Researcher: The target is a coiled coil domain-containing protein from Pseudomonadota.

Target sequence: MTDKNAYIEKAKAKIDEWNAEIDKMKAQVDEADADAKIEAQKQLDEAREQRDEAEAKLKELREASDDAWDDMKAGFDKAWDSISGAFDNAMSRFK

Starting binder: SRDEASVVLLDMLSSRKRNLVEYLDIMVKEASAGKEKREKKVEEFKERFKKLYKKFEEALKKQ

Predicted structure:
Amino acid sequence: MTDKNAYIEKAKAKIDEWNAEIDKMKAQVDEADADAKIEAQKQLDEAREQRDEAEAKLKELREASDDAWDDMKAGFDKAWDSISGAFDNAMSRFK
Amino acid sequence: SRDEASVVLLDMLSSRKRNLVEYLDIMVKEASAGKEKREKKVEEFKERFKKLYKKFEEALKKQ
């Protein structure tokens, strides 16, 4: 139980990092030409909508059964790790 | 172009969050029965991200 709560807080912190990255990208949208700006704004709106959904799912997870928690945690970590490096690299190269 | 690359980067952000939301949904709804679905989702996400990263690289190289 305490391991689950600690993990949920870790996941929330990561989602907060993503929210900050989304807000940072708003400046790039504002600087884009007209055609790119329209498409980028659409993607930004979708990403913001997903932040609300992600936060809601974490609240549901806190209340969910602990059955298979260790397996679910391992899978979540794997999903997170598999794409974080590629995204960080892309952000670094964007500049 | 930089503008094209920024659009792809936002798509990568959205894809990252969308996939994890879908994974969390499986965790909530199908805990014991959802392991295979969770593993398949991770593989789908990895393939999607690989394609997006290539698209990002191509966008950066275009003038």
């Amino acid at each position: 139980m305490t391991d689950k709560n600690a993990y949920i807080e870790k996941a929330k912190a990561k989602i907060d990092e993503w929210n900050a990255e989304i807000d940072k990208m708003k400046a790039q949208v504002d600087e884009a030409d007209a055609d790119a700006k329209i498409e980028a704004q659409k993607q930004l709106d979708e990403a913001r909508e997903q932040r609300d959904e992600a936060e809601a799912k974490l609240k549901e997870l806190r209340e969910a059964s602990d059955d298979a928690w260790d397996d679910m945690k391992a899978g979540f970590d794997k999903a997170w790790d598999s794409i974080s490096g590629a995204f960080d690299n892309a952000m670094s190269r964007f500049k | 172009s930089r503008d094209e690359a920024s659009v792809v980067l936002l798509d990568m952000l959205s894809s990252r969050k969308r996939n994890l939301v879908e994974y969390l949904d499986i965790m909530v709804k199908e805990a014991s029965a959802g392991k295979e679905k969770r593993e398949k989702k991770v593989e789908e996400f990895k393939e999607r991200f690989k394609k997006l990263y290539k698209k990002f690289e191509e966008a950066l190289k275009k003038q």

Modeller: All structures and binding outcomes here are predictions, with no affinity measurements behind them.

Researcher: What does K17H/F56M do to the binder?

Modeller: It ranks worse than the start. K17, on the binder's first helix, lies against target W18, I22 and Q50 and hydrogen-bonds to N19. F56, on the second helix, meets target A90 and F94. The variant has no reliably modelled position, and neither mutation can be blamed alone.

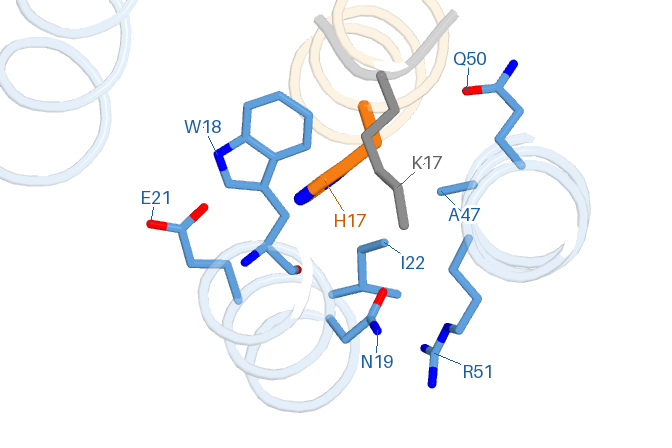
K17H overlaid on the earlier pose, with the old side chain gray, the new one orange, and target residues including W18 and N19 blue. Dashes in these pictures mark polar contacts in a single prediction; the description keeps to bonds found in a majority of the models.

Researcher: And R2Y, at the start of the first helix?

Modeller: That ranks worse. Arginine rests on target F94 and hydrogen-bonds to its backbone. Tyrosine may be unable to copy that arrangement, though its placement is uncertain.

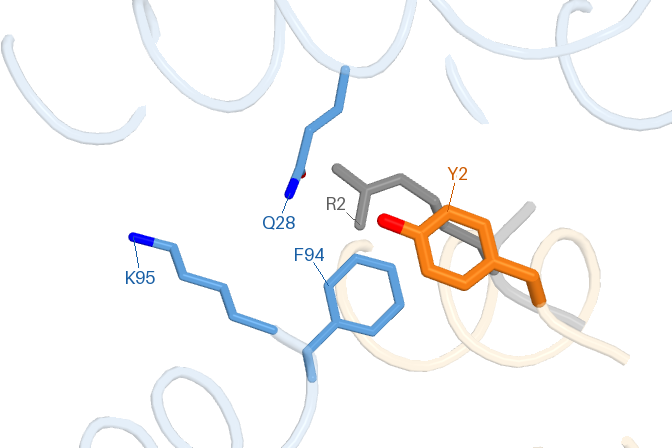
R2Y beside target Q28, F94 and K95.

Researcher: How does V21Q fare, further along?

Modeller: Worse than the start. Valine sits against target E53 and A54, where a longer, polar side chain may fit poorly. The predicted complex is too uncertain to confirm this.

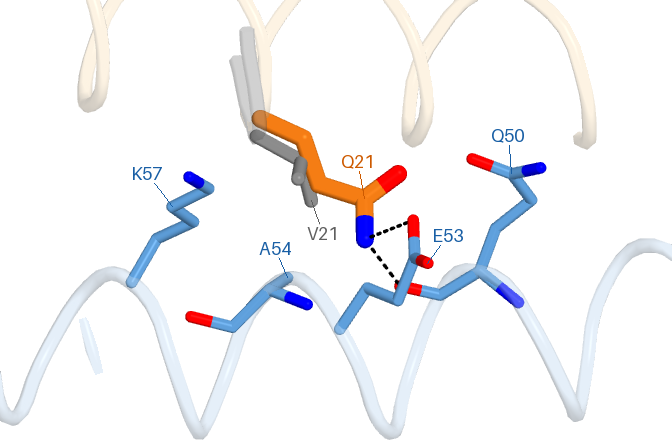
V21Q with target E53 and A54.

Researcher: What about L24D, one turn on?

Modeller: The ranking worsens. Leucine nestles against target K57, L58 and F76. No dependable pose emerges, but burying a charge in this largely hydrophobic patch is probably costly.

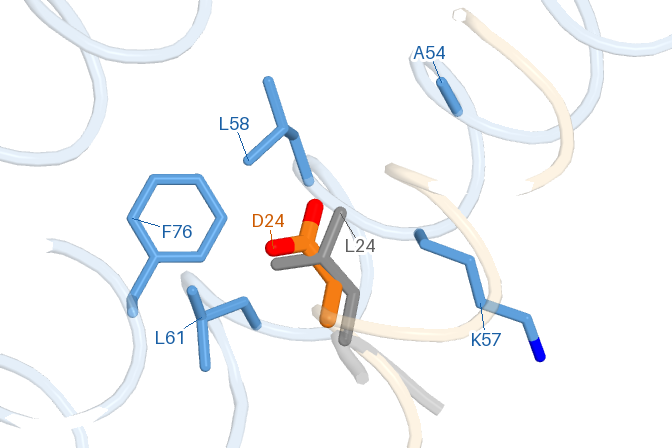
L24D overlaid on the earlier pose, near target K57, L58 and F76.

Researcher: And S6L, early in that helix?

Modeller: It ranks better and becomes the working design. Serine touches only target F94, whereas leucine also reaches Q28, V29 and A40. Filling that space with a nonpolar group seems to outweigh the hydrogen bonds lost at binder R2 and R18.

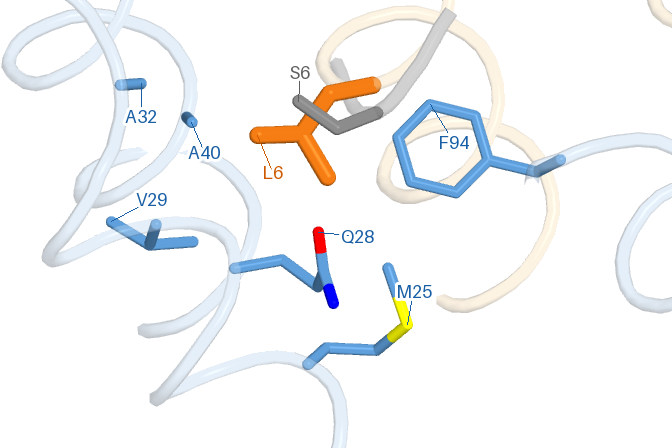
S6L among target Q28, V29, A40 and F94.

Researcher: What happens with L6A?

Modeller: It ranks far worse, and the binder cannot be placed with confidence. Like serine, alanine is probably too short to bridge target V29, A40 and F94.

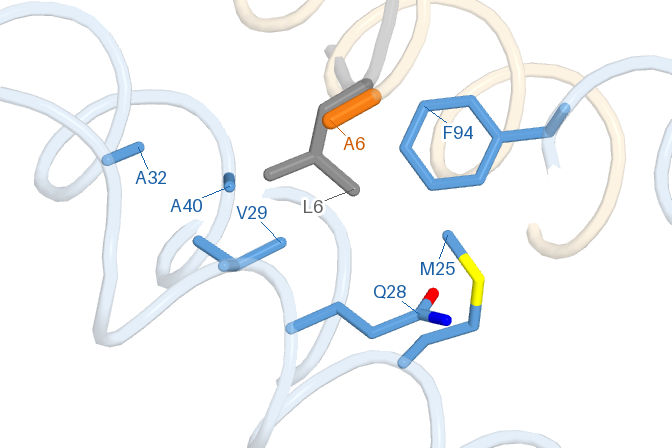
L6A among target Q28, V29, A40 and F94.

Researcher: How about F56D?

Modeller: This variant ranks worse. A small, charged group replaces the ring covering target A90 and F94. That presumably sacrifices hydrophobic packing, although the new geometry is unreliable.

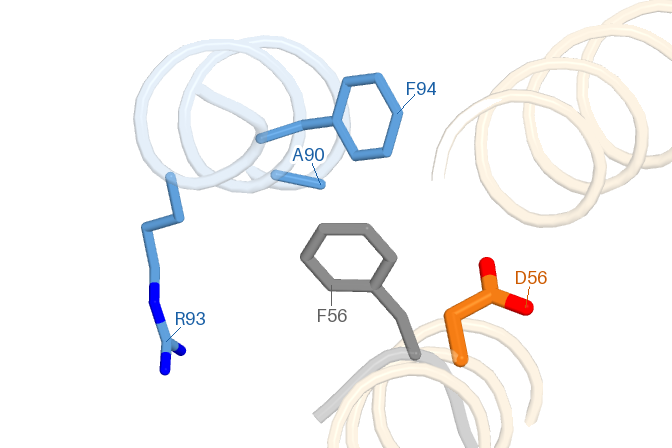
F56D overlaid on the earlier pose, near target A90, R93 and F94.

Researcher: What does K17R do?

Modeller: The ranking is about level, so lysine stays. Both residues contact target W18, I22, A47 and Q50. Arginine adds hydrogen bonds to the W18 and A47 backbones and loses contact with R51, for no clear net benefit.

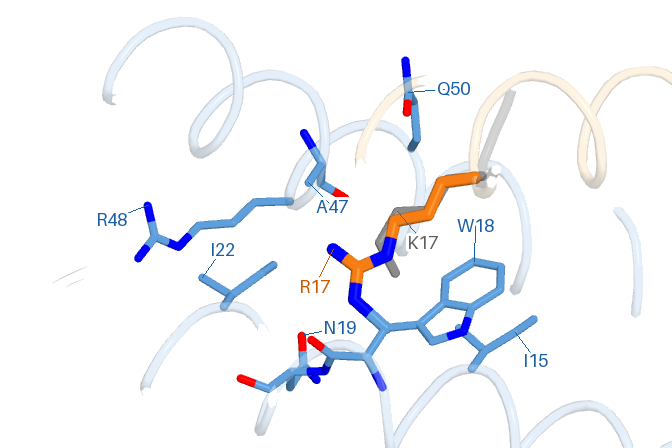
K17R with target W18, I22, A47 and Q50.

Researcher: And R38Q, on the second helix?

Modeller: It ranks worse. Arginine forms a salt bridge with target D71 and leans on M72. Losing the charge is a plausible cause, but there is no trustworthy pose to check.

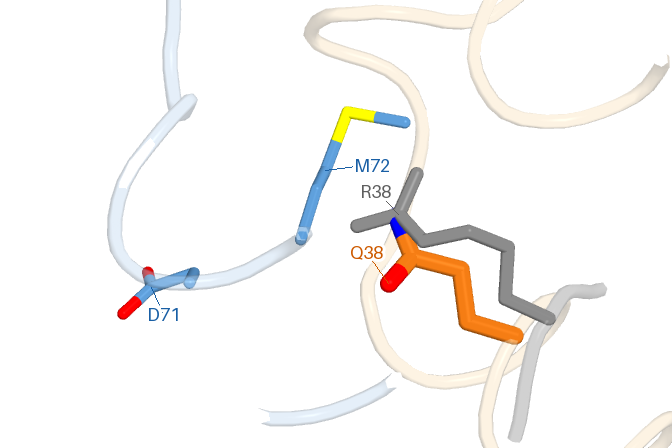
R38Q beside target D71 and M72.

Researcher: What about F49R, midway along that helix?

Modeller: That ranks far better and joins S6L in the working design. Phenylalanine contacts target I83, A86 and F87, while arginine contacts G85 and F87. Elsewhere, binder L13 gains target M91 and binder R16 gains target S84, but binder L9 loses some packing. These mixed shifts don't explain so large a gain.

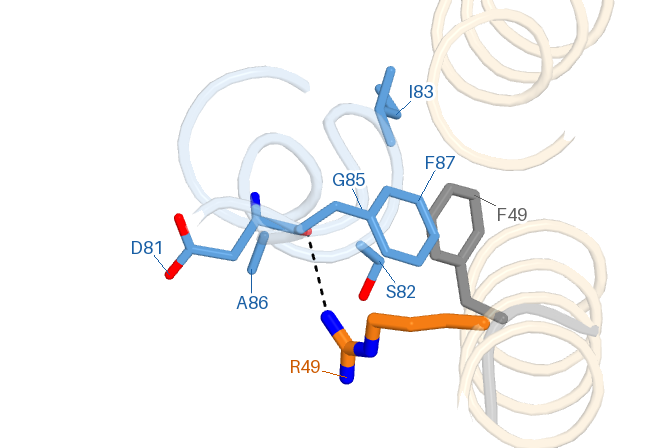
F49R with target I83, G85, A86 and F87.

Researcher: How does D25Y compare, late in the first helix?

Modeller: Far worse than the working design. Aspartate makes a salt bridge with target K57, which neutral tyrosine cannot replace. The charge pair probably matters, though the variant's binding arrangement is unresolved.

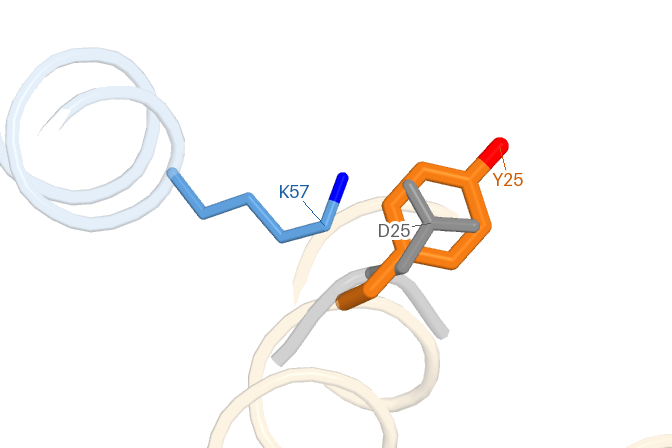
D25Y beside target K57.

Researcher: And D11E, on the same helix?

Modeller: It ranks better and is carried forward. Both acids touch target Q43. Binder L9 regains target M25 and F87, so the longer side chain may let the helix settle differently, but the local contact offers no explanation.

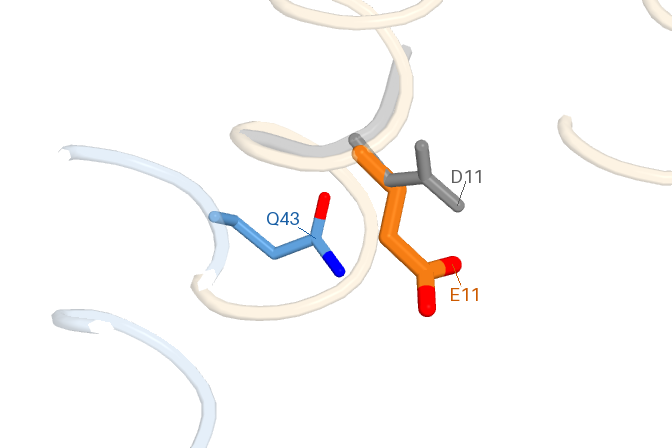
D11E beside target Q43.

Researcher: What about R2K/L60F, near the binder's two ends?

Modeller: Together they rank far worse. Lysine still touches target F94 but lacks arginine's hydrogen bonds to Q28 and the F94 backbone. Binder L60 only grazes target R93, whereas phenylalanine lies against R93 and F94. The lost bonds may outweigh that added packing, though the effects aren't separated.

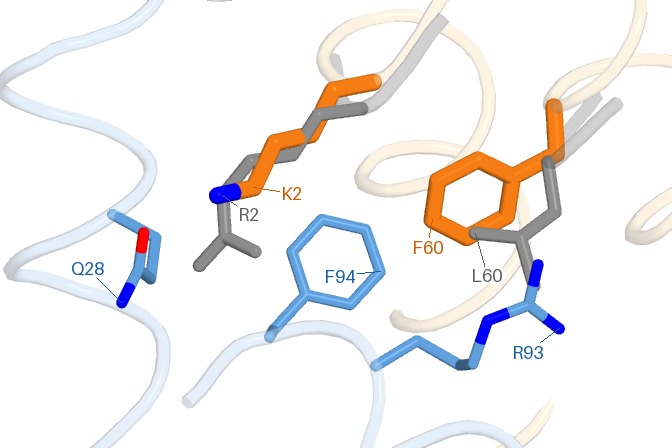
R2K/L60F with target Q28, R93 and F94.

Researcher: What comes of E57R, late in the second helix?

Modeller: A worse ranking. The salt bridge to target R93 gives way to neighbouring positive charges, which probably repel.

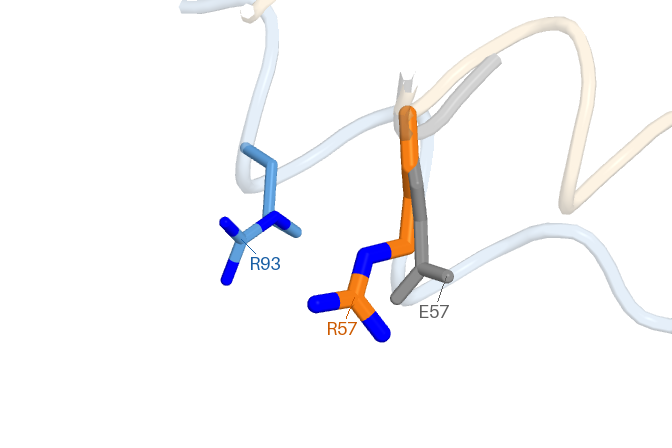
E57R beside target R93.

Researcher: And K17L/A31G?

Modeller: The pair ranks better, and both enter the working design. Leucine gives up lysine's hydrogen bonds to target N19 and the A47 backbone, and fits against W18, A47, Q50 and R51. In the binder's loop, glycine keeps little of alanine's contact with target M72. Nonpolar packing or loop flexibility could help, but neither mutation earns sole credit.

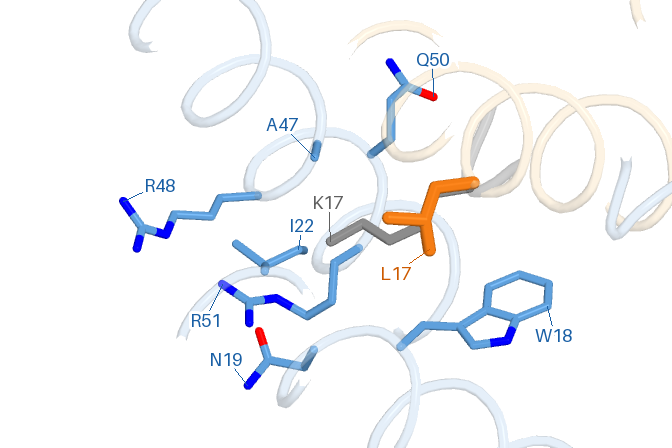
K17L with target W18, A47, Q50 and R51.

Researcher: How does L17F/F45Q do?

Modeller: It ranks far worse. The new ring keeps leucine's partners and adds target I22. On the second helix, binder F45 covers target S82 and I83, while glutamine scarcely reaches I83. Binder R16 and N19 also lose hydrogen bonds to the target backbone. Either crowding at 17 or lost packing at 45 could be responsible.

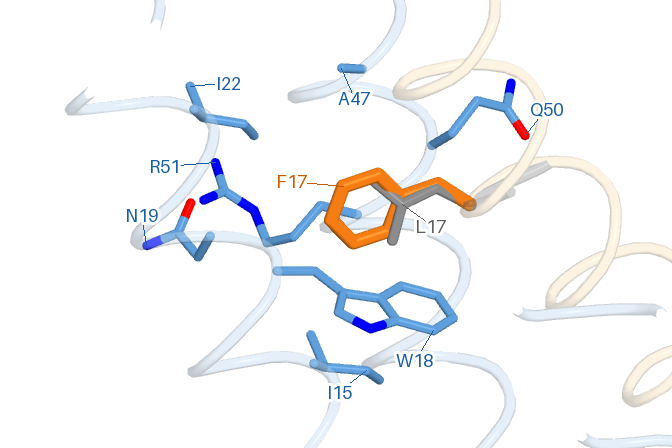
L17F with target W18, I22, A47 and Q50.

Researcher: And F56L?

Modeller: That ranks worse. Leucine only brushes target A90 and misses F94, both of which phenylalanine covers. Hydrophobicity alone seems insufficient here without the ring's reach.

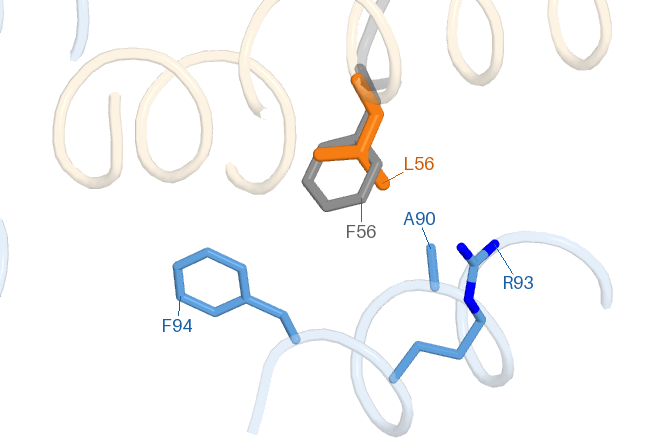
F56L near target A90, R93 and F94.

Researcher: Which design is best overall?

Modeller: The one carrying S6L/D11E/K17L/A31G/F49R. It ranks far better than the start, and its interface is confidently predicted.

Final sequence: SRDEALVVLLEMLSSRLRNLVEYLDIMVKEGSAGKEKREKKVEEFKERRKKLYKKFEEALKKQ

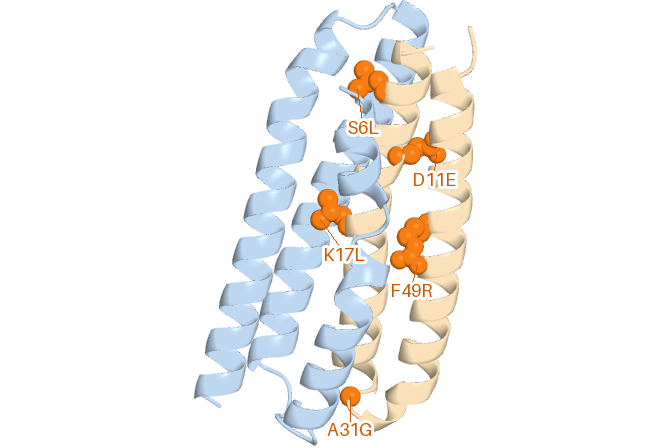
The final complex, with the target pale blue, the binder pale orange and side chains that differ from the start as orange spheres.

Researcher: What does this target want from a binder?

Modeller: The predictions favor a long hydrophobic face with well-sized side chains. On the binder, that means leucine at 6 and phenylalanine at 56 around target F94, valine at 21 against target A54, and leucine at 24 by target L58 and F76. Binder L9, L10, L13, L20 and M27 complete that face in the model, though no variant tests them.

Around it, they favor binder D25 opposite target K57, binder E57 opposite target R93, and a hydrogen-bonding arginine at binder position 2. Binder E11, R38 and R49 are also preferred, for less clear reasons, since R38 lacks its earlier salt bridge in the final model. Support for binder L17, G31 and F45 comes only from paired mutations.

They disfavor acids at binder positions 24 and 56, smaller side chains at 6 and 56, and removing or reversing a paired charge.